The starting design was an antibody Fv, with heavy and light variable domains, directed at the HicB-like antitoxin of toxin-antitoxin system domain-containing protein from Bacillota.

The target sequence, possibly one domain of that protein: MKKDCYVYPAIFTYEDDGISVEFPDLPGCLTCADTTEEAIKMAKEALGLHLYGIEEENETLPVASNIRDLSLEKNQIPILIDIEF

The starting design: VH: QVQLQESGPGLVKPSQTLSLTCSFSGFSLDTSRVGVGWIRQPSGKGLEWLAHIWVQNFKSYNPSLKSRLTISKDTSKNQVSLKITSVTAADTAVYFCAHYGDSRGSFTYWGQGTLVTVSS VL: DIQMTQSTSSLSASVGDRVTITCRASQSINKLLNWYQQKPGKAVKLLIYKASRLQSGVPSRFSGSGSGTDYTLTISSLQQEDFATYFCQQSFYTRLTFGQGTKLEIK

This is the structural model for those sequences.
Amino acid sequence: MKKDCYVYPAIFTYEDDGISVEFPDLPGCLTCADTTEEAIKMAKEALGLHLYGIEEENETLPVASNIRDLSLEKNQIPILIDIEF
Amino acid sequence: QVQLQESGPGLVKPSQTLSLTCSFSGFSLDTSRVGVGWIRQPSGKGLEWLAHIWVQNFKSYNPSLKSRLTISKDTSKNQVSLKITSVTAADTAVYFCAHYGDSRGSFTYWGQGTLVTVSS
Amino acid sequence: DIQMTQSTSSLSASVGDRVTITCRASQSINKLLNWYQQKPGKAVKLLIYKASRLQSGVPSRFSGSGSGTDYTLTISSLQQEDFATYFCQQSFYTRLTFGQGTKLEIK
């Protein structure tokens, strides 16, 4: 990692059986949880693992989307997720 | 609706490069939530994930095979290709391509597979 | 990487039986666990995603459960067409891994 702090927007989808988390800029970076607090914790873990994988592949990290530009459904909210290495 | 079909050489000699093509319909790699992956299965054995590719040319490879694998796409043709260099008999398997679905995080639709035999 | 273990390589059962297949991950995968069905000469079929969610078109006799490292697939009343090999697969980490499979055979 060339820098120590990364921030990406995540989309939290609230469903009857839990919360799904996905990162619009990071295909395949997913998690889920039963509460919003747990979902934020799990999103940080998923983000960290995904960024580590991109670094291992010697790929360029994607530019994070502006949270205000995201297209959201009624059951979705956007949350900025940060991690430090 | 969603369909994938693998095509490959059937028979490849040791040390050659194996080239596979996945042709698909019913979805496009123009969206950020869909990918195409390659999975293989030697006769009577389990499934081994090889690689997948996404709309923004993000790629993931099985680390035990990464040095021999190359995945690429042609979005205009709805095709994904996989190359495996320096093949041996251990690469004899049925090769599947599959749609890696959206926010589900799963291989939602699979091709029927194509058998590749590595033999002299 | 995350290793997926299906401790039972084969099971024998009769039509009408309740069958449970287990899968263990080497670390917590937070319910990002899929189940697939494979029959000889056929394309692989997704049954369950995110541990417990039934894929469209899959009969309701299939169900999934689990959390953390321990997951199960249950068939509540086995039908003739359910004799197949079943694989679990984690999608928590992008380097995807499958269990080795559990073959369900006619008793």

All structures and binding changes described here were computed from predicted interfaces rather than measured. Residues are numbered sequentially along each chain, not by an antibody convention.

In the starting complex, light N30 and K50 hydrogen-bonded to target strand residues T31 and S20, light L32 lay against target L30, T31 and C32, and light R53 formed salt bridges with target E15 and D17. Along a target helix, light F92 and Y93 rested on target L49, light T94 met target H50, and light R95 paired with target E56. Heavy W54 and F58 covered the loops around target P27, while heavy R33 and K66 paired with target E22 and E57. This design was the first baseline.

Trial 1 made light N30→G + T94→Q, replacing the partners of target T31 and H50. The pair was expected to strengthen the complex, and it became the baseline. Light G30 made a backbone-to-backbone hydrogen bond with target C32, light Q94 added a hydrogen bond to target H50, and light F92 gained packing on target T31, M42 and E45. Glycine may have let the loop settle closer, although this trial could not divide the credit.

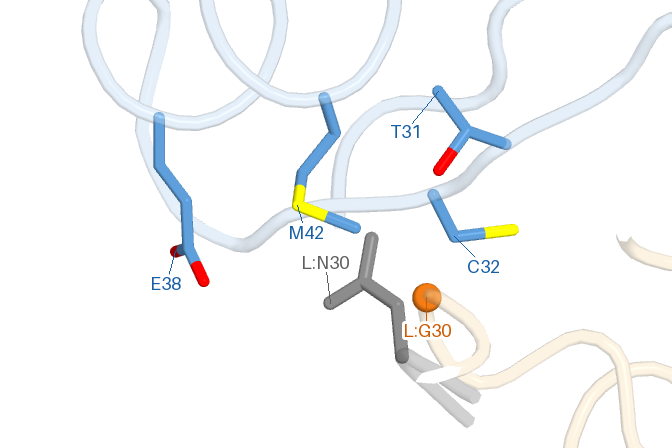
Light N30→G near target T31, C32, E38 and M42, with the old side chain gray, the new residue orange and the target blue. In every panel, a dashed line is a polar contact in that particular model; the discussion ignores those that don't recur across predictions.

Trial 2 tested light K50→Y. The lysine had hydrogen-bonded to target S20 and leaned on target C32. The model said this greatly weakened the interface, so the baseline stayed. The variant could not be placed reliably, but a rigid ring plausibly fitted badly where a flexible, positive side chain had approached an acidic region.

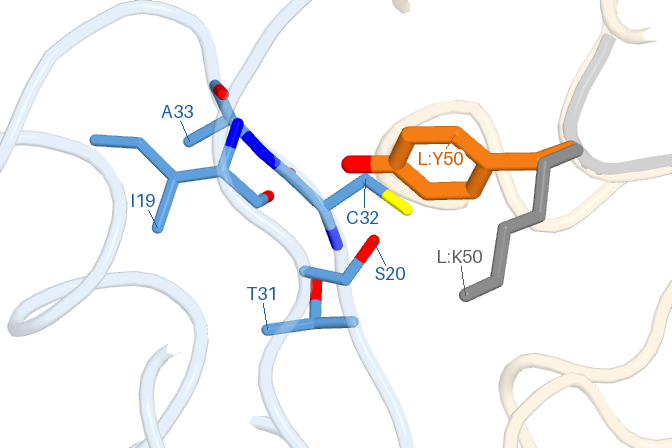
Light K50→Y, laid onto the baseline pose, near target S20, T31 and C32.

Trial 3 made heavy S103→Y in CDR-H3, where serine had only grazed target E22. Introduced into the binder, it gave a lower predicted affinity and was dropped. The tyrosine found no lasting target contact, suggesting that it added bulk with nothing to pack against.

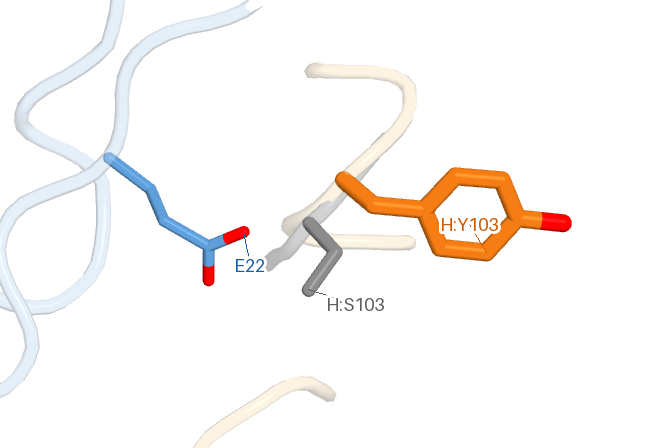
Heavy S103→Y beside target E22.

Trial 4 combined heavy F58→Y + Y100→L. In the baseline, heavy F58 lay against target H50 and I54, while heavy Y100 had no consistent target contact. The pair was expected to strengthen the complex greatly, and both substitutions were carried forward. Heavy Y58 packed against target P27, I54, E59 and P62 and hydrogen-bonded to the backbone of target T60. The backbones of heavy K59 and Y61 gained bonds to target E59 and E57, and light K31 reached target C32. A ring with a polar group may have suited this partly polar surface, but heavy L100, still without a steady contact, could have helped indirectly.

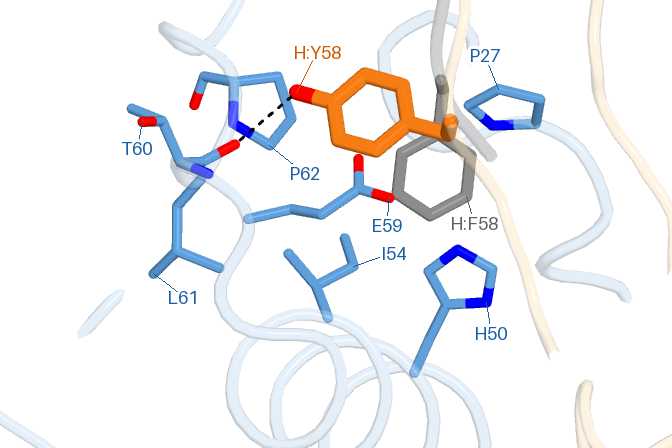
Heavy F58→Y among target P27, H50, I54, E59, T60 and P62.

Trial 5 made light Q94→S, shortening a residue that had hydrogen-bonded to target H50 and packed against it and target G53. The model left the interface about as strong as before, and the baseline was retained. Serine only brushed those two residues, so the glutamine's contacts apparently contributed little overall.

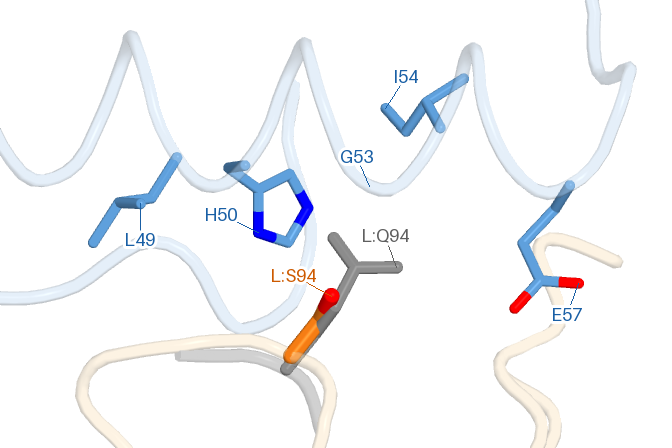
Light Q94→S beside target H50, G53 and I54.

Trial 6 joined light K50→Y + Q94→S, changing the partners of target S20 and C32 and of target H50 and G53. Together they gave a severely compromised predicted affinity and were set aside. No dependable pose emerged. Given how each substitution had behaved alone, the tyrosine was the likely cause.

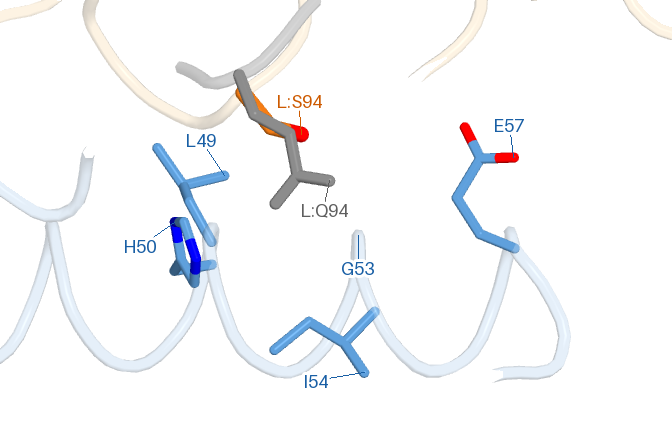
Light Q94→S, laid onto the baseline pose, near target H50, G53 and I54.

Trial 7 made heavy K59→H + light K31→I. Heavy K59 had bonded through its backbone to target E59, while light K31 had touched target C32 and formed a salt bridge with target D34. The pair was expected to weaken the complex greatly and was not kept. The variant's position on the target was uncertain. Isoleucine could not have preserved the salt bridge, which offered one explanation, but neither substitution was tested alone.

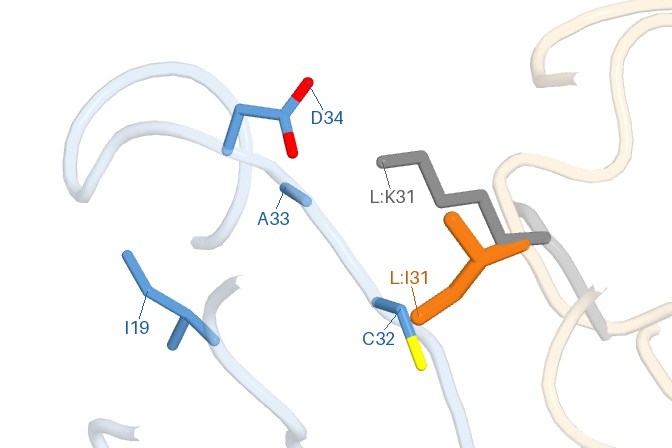
Light K31→I, laid onto the baseline pose, near target I19, C32, A33 and D34.

Trial 8 tested heavy S60→F in CDR-H2, where serine had scarcely reached target E57. The model said it strengthened the interface, and it entered the baseline. The ring lay against target G53, I54 and E57, probably covering helix surface that serine left open. Nearby contacts shifted: light Q94 traded its hydrogen bond to target H50 for one to the backbone of target G28, heavy Y58 left target P27, and heavy K59 lost its bond to target E59.

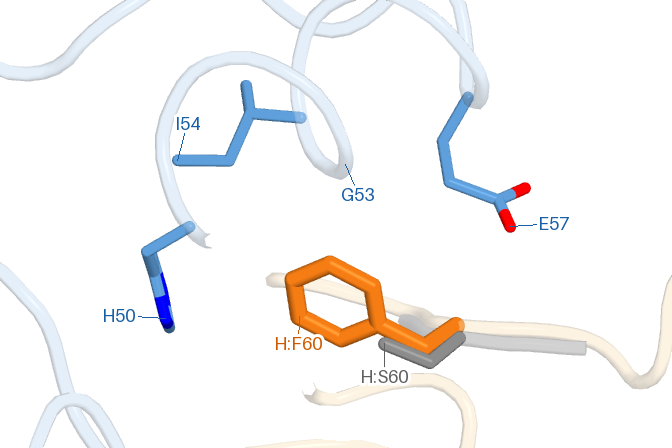
Heavy S60→F beside target H50, G53, I54 and E57.

Trial 9 made light L32→Q, where leucine had rested on target L30 and T31. In the binder, this gave a reduced predicted affinity, so leucine stayed. Glutamine touched the same residues, while light F92 lost target T31 and light Y93 gained target G53. A polar amide was probably a poorer match for the target's leucine, even with the contact preserved.

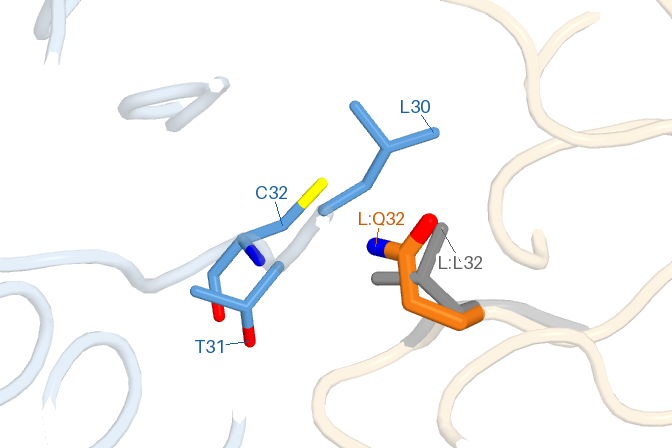
Light L32→Q against target L30, T31 and C32.

Trial 10 combined heavy R33→K + light K50→A. The arginine had hydrogen-bonded to the backbones of target F23 and P24, and the lysine had engaged target S20 and C32. A much weaker complex was expected, and the baseline held. Heavy K33 kept its hold on target P24 but lost F23, while light A50 lost target S20 and hardly reached C32. Either missing hydrogen bond could have mattered, though light K50 had already proved sensitive to replacement.

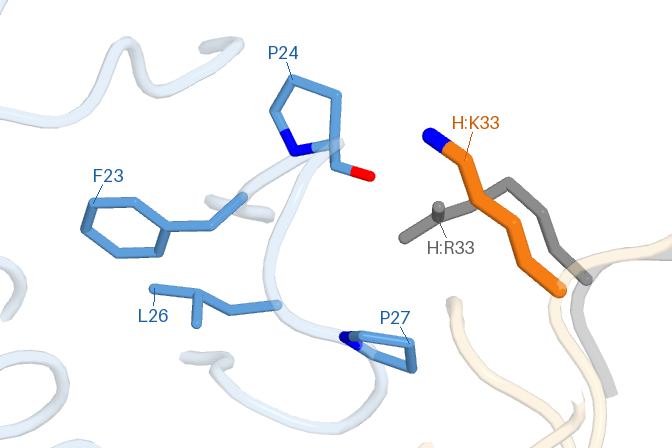
Heavy R33→K near target F23, P24, L26 and P27.

Trial 11 made light R53→K. Arginine had paired with target E15 and D17 and hydrogen-bonded to target S20. According to the model, the interface remained about as strong, and the baseline was unchanged. Lysine kept both salt bridges without the hydrogen bond, suggesting that positive charge was the main requirement here.

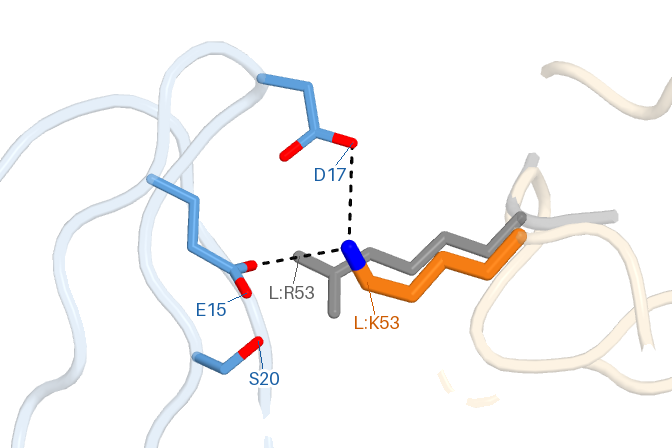
Light R53→K beside target E15, D17 and S20.

Trial 12 made light G30→Y + F92→W. Glycine had bonded to the backbone of target C32, and phenylalanine had nestled among target T31, M42, E45, A46 and L49. The pair gave a sharply reduced predicted affinity and was dropped. Light Y30 touched target M42 but lacked the backbone bond, light W92 no longer reached that methionine, and light K31 lost target C32. The added bulk may have pushed CDR-L1 off the strand.

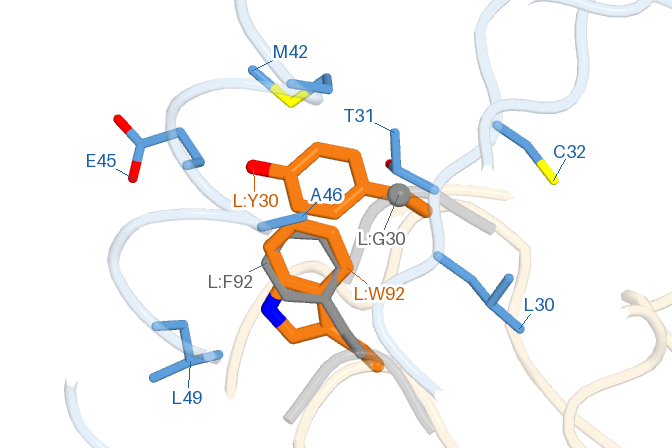
Light G30→Y + F92→W among target T31, C32, M42, E45, A46 and L49.

Trial 13 tested heavy Y58→H. Tyrosine had packed against target I54, E59 and P62 and bonded to the backbone of target T60. The substitution was expected to leave the complex about as stable, and tyrosine was retained. Histidine kept only the packing on target P62, so the contacts did not explain the result. It cautioned against crediting the gain in trial 4 to the tyrosine's hydrogen bond.

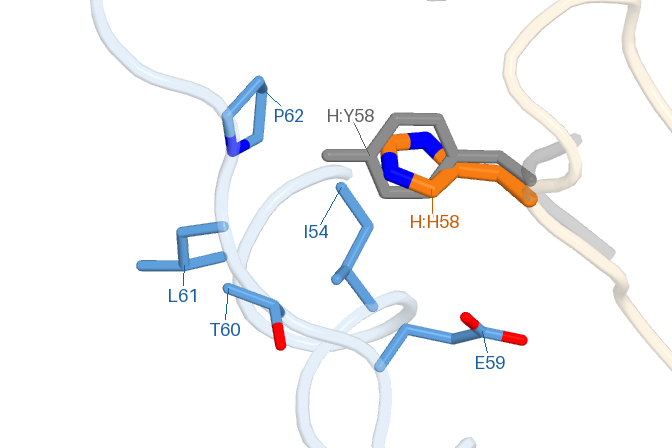
Heavy Y58→H near target I54, E59, T60 and P62.

Trial 14 combined heavy D102→F + light Q94→S. Both old residues had bonded to the backbone of target G28. The aspartate had also touched target P27 and sat near the like-charged target E22, while the glutamine had rested on target G28 and H50. The model saw little change in interface strength, and the baseline stood. Heavy F102 packed against target E22, P24, L26 and P27, light S94 made only glancing contacts, and heavy R33 lost its bond to target P24. New packing and relief of repulsion may have offset the lost hydrogen bonds.

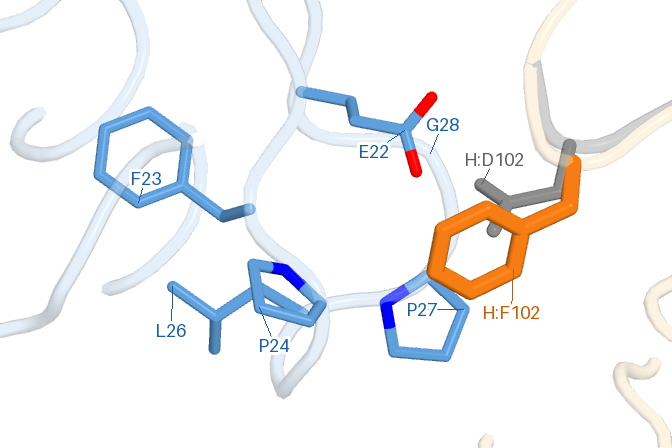
Heavy D102→F beside target E22, P24, L26, P27 and G28.

Trial 15 made heavy R104→I + light F92→Y. Arginine had only skimmed target L30, whereas phenylalanine had filled the patch between target T31 and the helix. Introduced together, they gave a far lower predicted affinity and were not kept. Heavy I104 still skimmed target L30, and light Y92 kept the packing and added a hydrogen bond to target E45. These contacts did not account for the loss, which might have reflected the cost of burying a hydroxyl or of removing a positive charge near an acidic target.

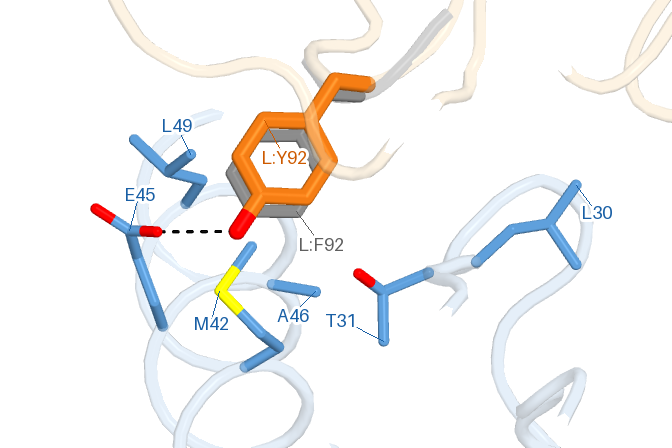
Light F92→Y among target T31, M42, E45, A46 and L49.

Trial 16 tested light G30→L, at the residue whose backbone had bonded to target C32. It was expected to weaken the complex greatly, so glycine stayed. Leucine touched target M42, but the backbone bond disappeared. Although light Q94 gained hydrogen bonds, the heavy chain lost contacts with target E22, G53 and E57. Asparagine, tyrosine and leucine had all lacked that backbone bond, suggesting that their side chains obstructed a close approach.

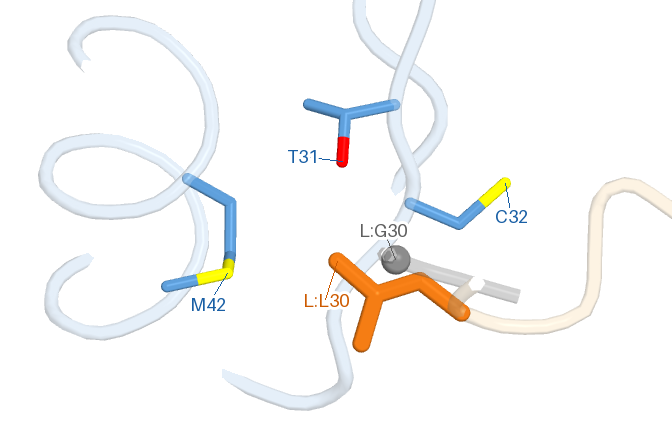
Light G30→L near target T31, C32 and M42.

Trial 17 made heavy F60→H, replacing the ring that had covered target G53, I54 and E57. The model said interface strength was largely preserved, and the baseline remained. Histidine only brushed target I54 and E57, while heavy K59 regained its backbone bond to target E59, perhaps compensating for the looser packing.

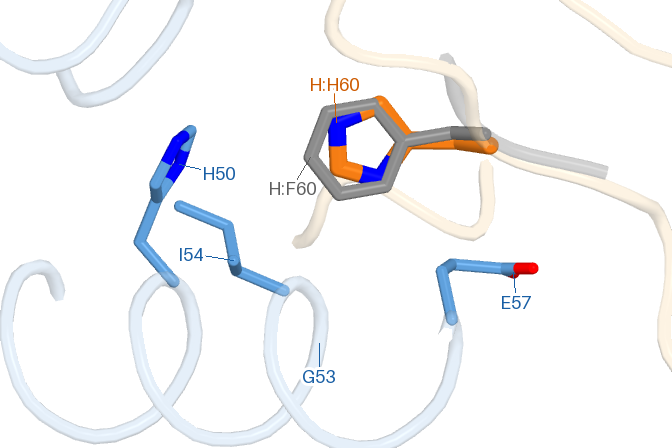
Heavy F60→H beside target H50, G53, I54 and E57.

The best design overall was the baseline set in trial 8, carrying light N30→G + T94→Q and heavy F58→Y + S60→F + Y100→L. Its interface was modelled with confidence, and its predicted binding was far better than that of the start.

Its sequence: VH: QVQLQESGPGLVKPSQTLSLTCSFSGFSLDTSRVGVGWIRQPSGKGLEWLAHIWVQNYKFYNPSLKSRLTISKDTSKNQVSLKITSVTAADTAVYFCAHLGDSRGSFTYWGQGTLVTVSS VL: DIQMTQSTSSLSASVGDRVTITCRASQSIGKLLNWYQQKPGKAVKLLIYKASRLQSGVPSRFSGSGSGTDYTLTISSLQQEDFATYFCQQSFYQRLTFGQGTKLEIK

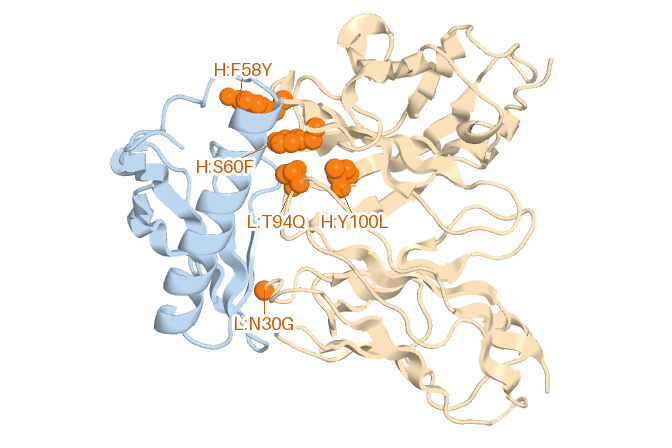
The whole final complex, with the target pale blue, the binder pale orange and the side chains that differ from the start as orange spheres.

Along the target's strands, the predictions favored glycine at light 30 for backbone pairing with target C32, nonpolar leucine at light 32, and lysine at light 50 facing target S20. Positive charge suited the nearby acids: arginine or lysine at light 53 and, less certainly, lysine at light 31. Against the target's helix and loops, they favored phenylalanine at light 92, although it was only varied alongside other substitutions, and rings at heavy 58 and 60, where histidine did about as well as tyrosine and phenylalanine, respectively. Heavy R33, W54 and K66 and light Y93 and R95 supplied further contacts whose individual worth was not tested, while light 94 tolerated serine. The predictions argued against bulk at light 30 or heavy 103, a polar amide at light 32 and replacing light K50, and extra contacts alone did not guarantee better predicted binding.